A nanobody against a MarR family regulator

The target is a MarR family transcriptional regulator from Burkholderiaceae, possibly just one domain of it.

Target sequence: MDDFFSARTGHRVSETQQDSFHTMPVSELSAKQQMVMDCFDSPETLLAREDISARTNLKLSSVCGRARELLDAERLAKRGTRKCTATGKSQELLGLPVA

Starting nanobody: QVQLVESGGGVVQTGDSLMLSCTVSGHTSSVKSVGWFRQTPRKQREFVAAINWVTGFPIYGNSVKGRFTVSRDNAKNMVYLRMNSLKPEDTAVYFCAVDLKRWWLTGEPELYDYWGQGTQVTVSS

The two are predicted to dock like this:
């Protein structure tokens, strides 16, 4: 259900909605976000969203949503492009952030 | 198979800075990331910061972002937590922990494989 299960209930309290909307813990990833992040199995791994969809069996739309969240949170970074041989179009590659 | 020892804790005043160290030993080639956590007697462990062992990229808990900096020195097998602008609410036992399994950073304590024994930080008013 929630990520702070029997642990402690931090974020139940809201000074108005800070907990429920704007203060999601940066330290906790949803199950689908974790599935996406698990695809990055080395510091050098670069994957298009389509690659992630294939590896996770999540629908591409679900991967795109998770990727946007993870990019916004700086848990993933845009790290290049690759040309898709099937369509001829460039695919954006995601990878782990580098300092 | 990995051992962790924290050091550098102590008693300081509000507004002070303090740097904690975490010495990582054993099978250090297996380490993918290191996290810092803290605990008070009546609360669950709180995530403080984590750092990717190879890329050096950090993440921070919301309560410490902008005040704390995590860094690492792979040649010495050390991770550091510099704590600036300390407040009484930063008083806790601080632990370092290693993740041997995943390259992405996490604040979920259950996902960390080995833990140090902790070092006490006390911030007086």
């Amino acid at each position: 259900m929630d990520d702070f299960f029997s642990a402690r209930t931090g974020h139940r309290v809201s000074e108005t909605q800070q907990d429920s909307f704007h203060t999601m813990p940066v330290s906790e990833l949803s199950a689908k976000q974790q599935m996406v992040m698990d695809c990055f199995d080395s510091p050098e791994t670069l994957l298009a969203r389509e690659d992630i969809s294939a590896r996770t069996n999540l629908k591409l739309s679900s991967v795109c949503g998770r990727a946007r969240e993870l990019l916004d949170a700086e848990r993933l970074a845009k790290r290049g492009t690759r040309k898709c041989t099937a369509t001829g179009k460039s695919q954006e590659l995601l990878g782990l952030p580098v300092a | 198979q990995v051992q962790l020892v924290e050091s550098g804790g102590g008693v300081v005043q509000t507004g002070d800075s303090l740097m904690l160290s975490c010495t990582v030993s054993g099978h250090t080639s297996s380490v993918k990331s290191v996290g810092w956590f803290r605990q008070t007697p009546r609360k669950q462990r709180e995530f403080v910061a984590a750092i990717n062992w190879v890329t050096g990229f950090p993440i921070y808990g919301n309560s410490v972002k902008g005040r704390f900096t995590v860094s690492r020195d792979n040649a010495k097998n050390m991770v550091y937590l510099r704590m600036n602008s300390l407040k009484p609410e930063d008083t806790a036992v601080y632990f370092c922990a290693v993740d041997l399994k995943r390259w992405w950073l996490t604040g979920e304590p259950e996902l960390y494989d080995y833990w140090g024994q902790g070092t006490q930080v006390t911030v007086s008013s």

The site combines helical target residues, including M37 and D38, with loops around E28, D41 to P43, R75 and L96 to A99. Numbering runs sequentially along each chain, not by an antibody scheme. Nothing has been tested at the bench: all structures and binding effects are model predictions. Each variant is compared with the parent sequence, the best design up to that point.

1. What follows from W to R at position 104? This CDR3 tryptophan rests against target L29, Q34, M37 and D38, and hydrogen-bonds to D38. Predicted affinity falls sharply, and no reliable pose emerges. Arginine could pair with an aspartate, but that apparently cannot replace a broad ring lying on leucine and methionine.

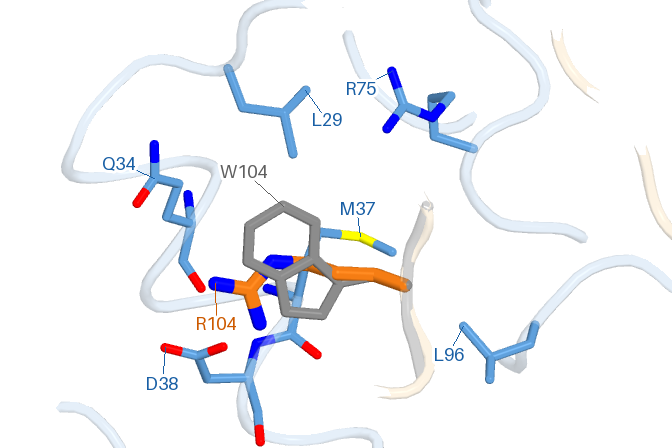
W to R at position 104, overlaid on the parent pose near target L29, M37 and D38, with the old side chain gray, the new one orange and target residues blue. These views use one predicted model apiece and draw its polar contacts as dashes; the text follows the consensus of the predictions, so the two can differ.

2. How does L to W at position 105 fare? The CDR3 leucine hydrogen-bonds through its backbone to target R75. The mutation is computed to be highly unfavorable. The model cannot place the binder with confidence, perhaps because the large ring crowds the loop.

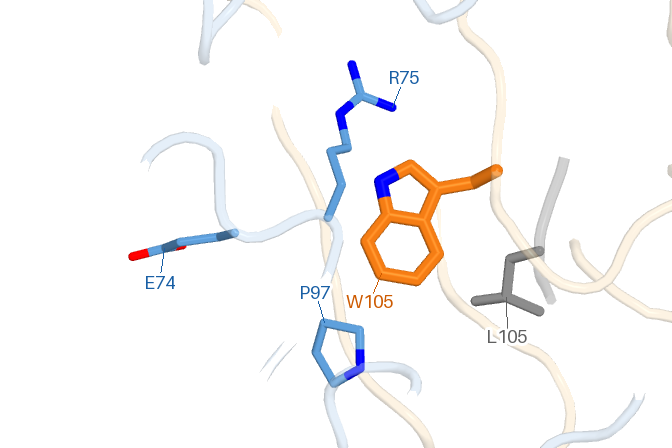
L to W at position 105, with target E74, R75 and P97.

3. What about T to V at position 55, in CDR2? Threonine lies against target V98 and hydrogen-bonds to the backbones of P97 and A99. Predicted affinity is lower. Valine keeps the V98 contact but loses both bonds. Since the two side chains are similar in shape, the hydroxyl probably matters.

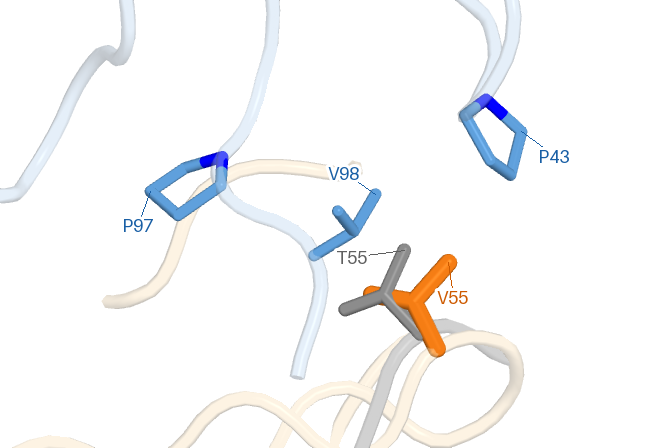
T to V at position 55, with target P43, P97 and V98.

4. And L to H at position 105, where the backbone bonds to target R75? This is predicted to impair binding severely. That bond survives, and binder W104 even gains one to the backbone of target M37, so the contacts do not explain the loss.

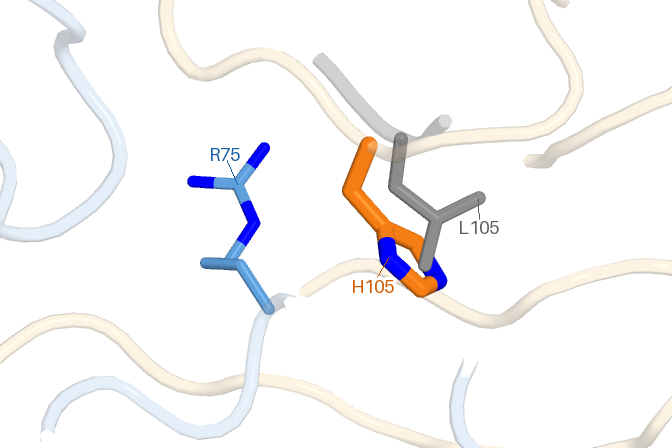
L to H at position 105, beside target R75.

5. What happens with T to V at position 55, I to V at 59 and T to S at 106? T55 holds target P97 to A99, I59 leans on R75, and T106 grazes S27 and R75. Predicted affinity is much lower. V55 makes only glancing contacts, V59 meets target V26 and R75, S106 brushes R75, and binder F57 leaves target E74. The lost bonds at 55 likely contribute, though the other mutations may too.

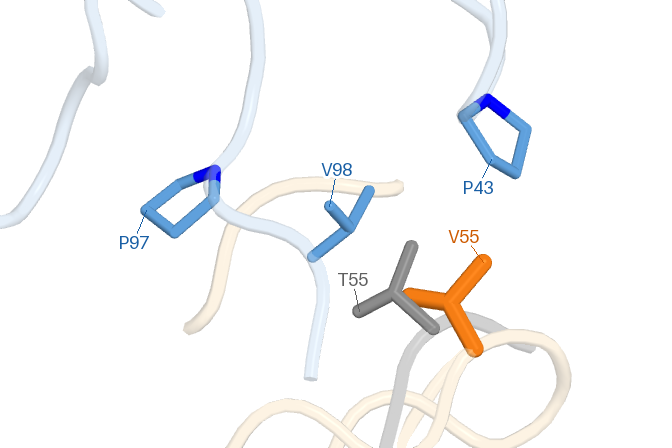
T to V at position 55, with target P43, P97 and V98.

6. How do G to D at position 56, W to F at 103 and L to P at 105 combine? G56 skims target A99, and L105 bonds to R75. W103 covers target D41 to P43 and L96, and bonds to the D41 backbone. The combination is expected to reduce affinity. D56 and P105 retain the old contacts, but F103, smaller and without a ring NH, loses L96 and the hydrogen bond. Binder W104 also trades its D38 bond for one to the M37 backbone. No single cause can be separated out.

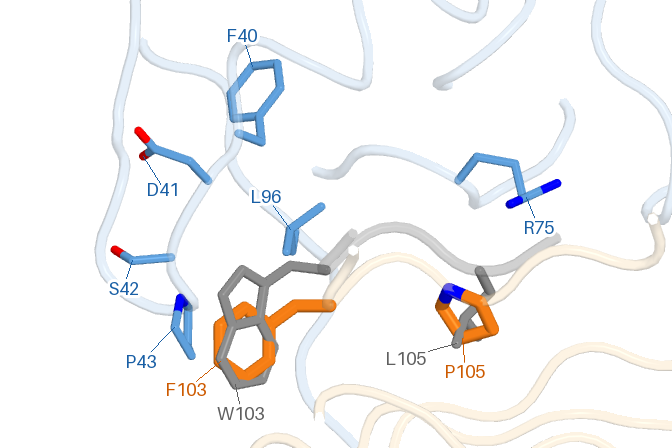
W to F at position 103 and L to P at 105, with target D41 to P43, R75 and L96.

7. What of V to A at position 54, G to A at 56 and L to F at 105? The old residues respectively sit against target P43, graze A99 and bond to R75. Predicted affinity falls. All three contacts persist, leaving the cause unclear, although this is another ring at 105 in a losing variant.

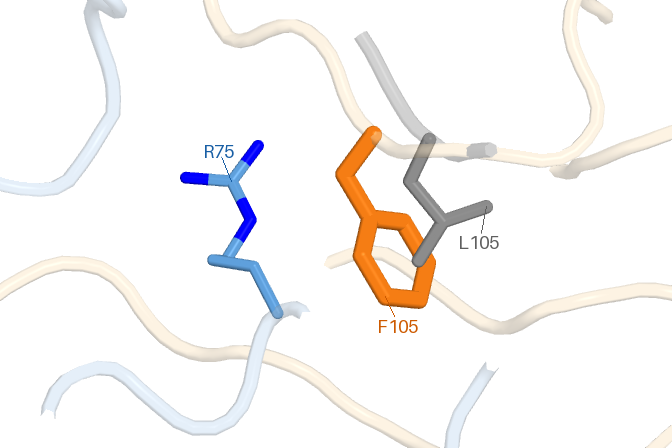
L to F at position 105, beside target R75.

8. Suppose the binder takes F to R at position 57, D to G at 99 and E to S at 108? F57 lies on target E74, P97 and V98, D99 makes no lasting contact, and E108 brushes S27. The set is computed to be strongly unfavorable, and no dependable pose is found. The new charge at 57 or a looser CDR3 might be responsible.

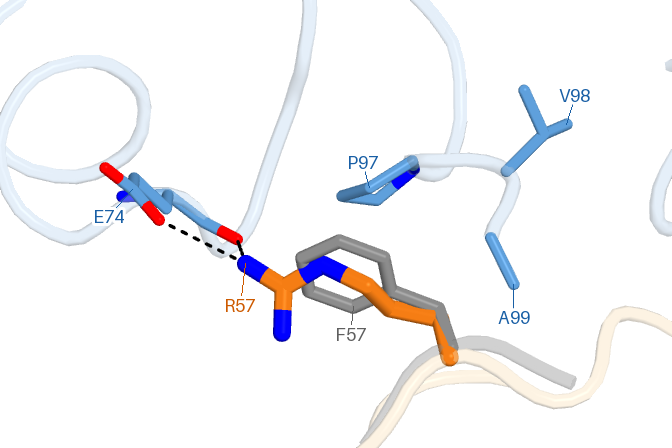
F to R at position 57, with target E74 and P97 to A99.

9. How does W to K at position 104 compare, replacing the ring on target L29, Q34, M37 and D38? Predicted affinity falls steeply, and the binder's placement becomes uncertain. As with arginine, a flexible positive chain seems a poor substitute for a flat, largely nonpolar surface.

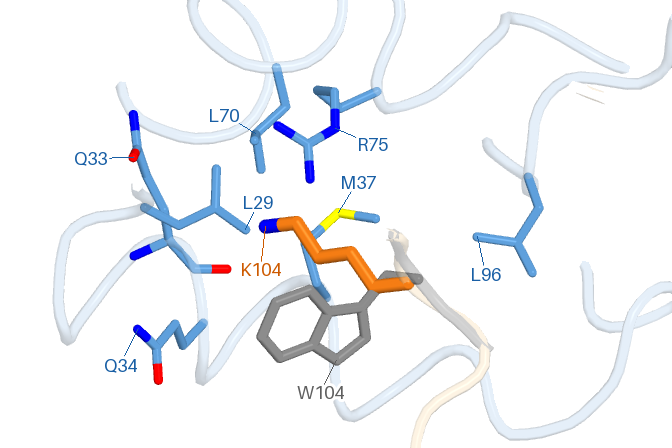
W to K at position 104, overlaid on the parent pose near target L29, Q34 and M37.

10. What comes of T to Y at position 55, W to I at 103 and W to Y at 104? These residues respectively hold target P97 to A99, the D41 loop, and the patch around M37. The variant is expected to reduce affinity greatly and has no trustworthy pose. Three hydrogen-bonding side chains change together, so their shares of the loss are unknown.

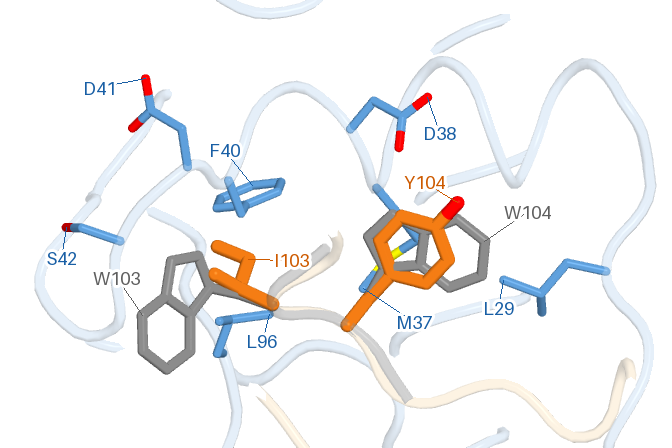
W to I at position 103 and W to Y at 104, overlaid on the parent pose near target M37, D38, D41 and L96.

11. What does F to G at position 57 do, removing the ring that lies on target E74, P97 and V98? It is predicted to improve binding, and this variant becomes the parent sequence. Glycine only skims P97 to A99, but the pose shifts and binder T55 gains contact with target P43. Losing the ring may let CDR2 settle more comfortably.

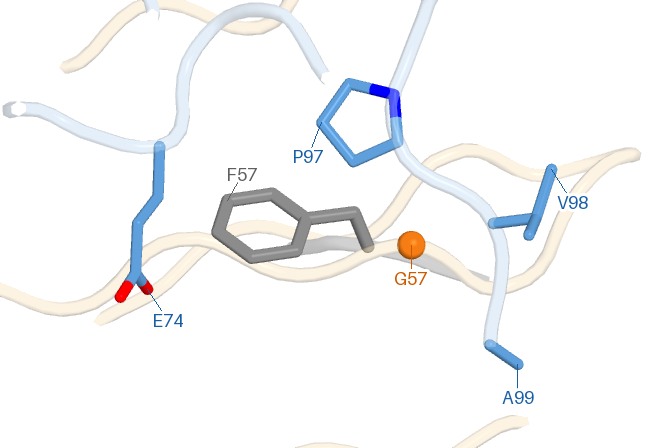
F to G at position 57, with target E74 and P97 to A99.

12. What about G to E at position 57, G to D at 107 and E to G at 110? G57 skims target P97 to A99, the G107 backbone now bonds to E28, and E110 has no regular partner. Predicted affinity is far lower. The binder adopts another pose, with none of the three new residues in steady contact. Repulsion from target E74 and E28 is plausible, as is the loss of glycine's compactness.

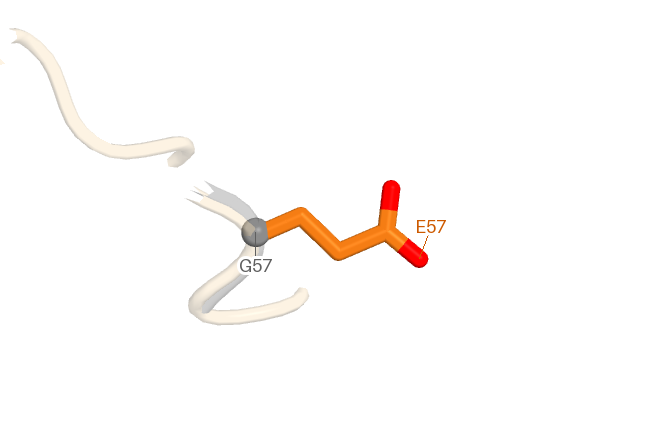
G to E at position 57, with the old binder overlaid on the new pose and no target residue near enough to draw.

13. How does T to I at position 106 turn out? In this parent, the threonine hydrogen-bonds to target E28. The mutation is predicted to impair binding badly, leaving no credible pose. Isoleucine has no hydroxyl and probably puts nonpolar bulk beside a carboxylate.

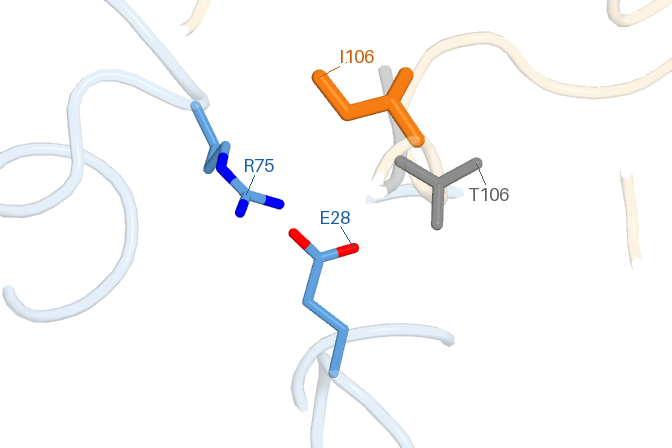
T to I at position 106, overlaid on the parent pose near target E28 and R75.

14. And T to H at position 55, G to L at 57 and W to I at 104? T55 contacts target P43 and P97 to A99, G57 skims the latter stretch, and W104 engages L29, M37 and D38. Predicted affinity falls a long way, and the pose is unresolved. Any of the three could contribute, since each position has proved sensitive on its own.

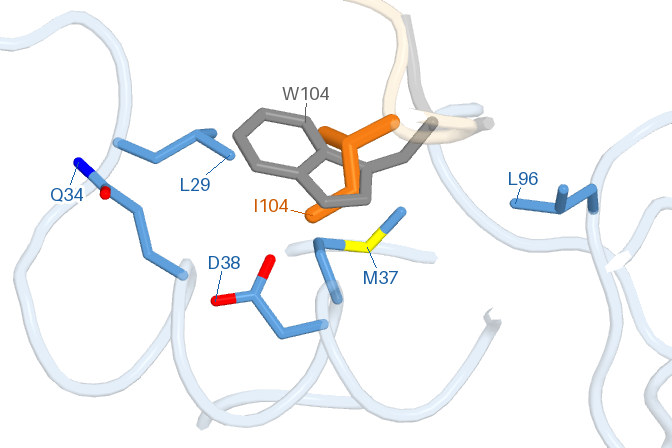
W to I at position 104, overlaid on the parent pose near target L29, M37 and D38.

15. What results from I to V at position 59, L to I at 105 and E to S at 108? I59 leans on target R75, which L105 now only grazes, while E108 contacts and hydrogen-bonds to both S27 and E28. Predicted affinity rises, and all three mutations enter the parent sequence. In a shifted pose, V59 stays on R75, I105 restores the backbone bond to it, and S108 just brushes E28. The restored bond or the removal of a negative charge near E28 may help, but neither is tested alone.

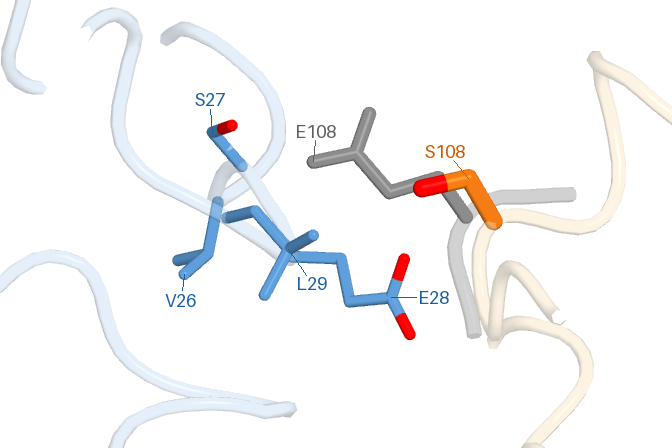
E to S at position 108, with target V26 to L29.

16. What does S to N at position 108 change, where serine only brushes target E28? Predicted affinity is about the same, so the parent sequence stays. The pose shifts, yet asparagine's contact with E28 is equally faint, suggesting that either small neutral residue serves.

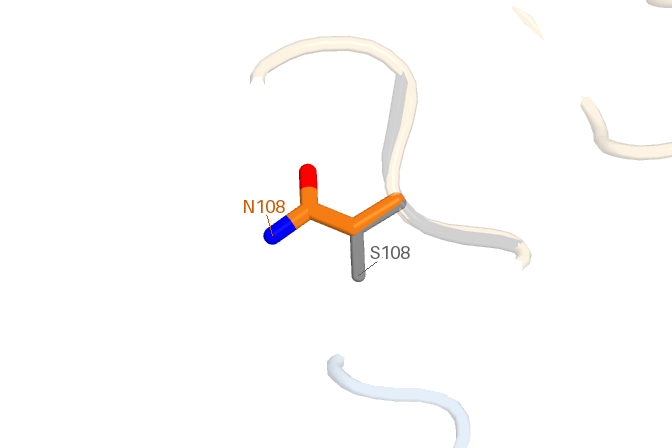
S to N at position 108, with the old binder overlaid on the new pose and no target residue near enough to draw.

The best design is variant 15, carrying G57, V59, I105 and S108. Its predicted affinity is higher than the starting nanobody's, and its interface is modelled with confidence.

Final nanobody: QVQLVESGGGVVQTGDSLMLSCTVSGHTSSVKSVGWFRQTPRKQREFVAAINWVTGGPVYGNSVKGRFTVSRDNAKNMVYLRMNSLKPEDTAVYFCAVDLKRWWITGSPELYDYWGQGTQVTVSS

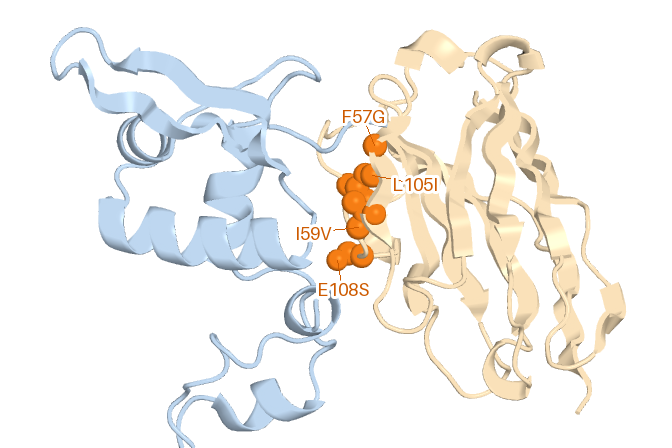
The final complex, with the target pale blue, the binder pale orange and side chains that differ from the start as orange spheres.

What, then, does this target want? In CDR3, the predictions favor W104 lying on target L29 and M37 and bonding to D38, with W103 against D41 to P43, although 103 is never varied alone. The backbones of binder residues 105 and 107 bond to target R75 and E28. An aliphatic side chain seems to suit 105, and threonine is preferred to isoleucine at 106.

In CDR2, the predictions favor T55, whose hydroxyl and backbone hold target P97 to A99, and glycine over phenylalanine at 57. Valines at 54 and 59 rest on target P43 and R75. The predictions argue against positive charge at 104, rings at 105, losing the hydroxyl at 55 or 106 and, more tentatively, adding acidic residues near target E28 and E74.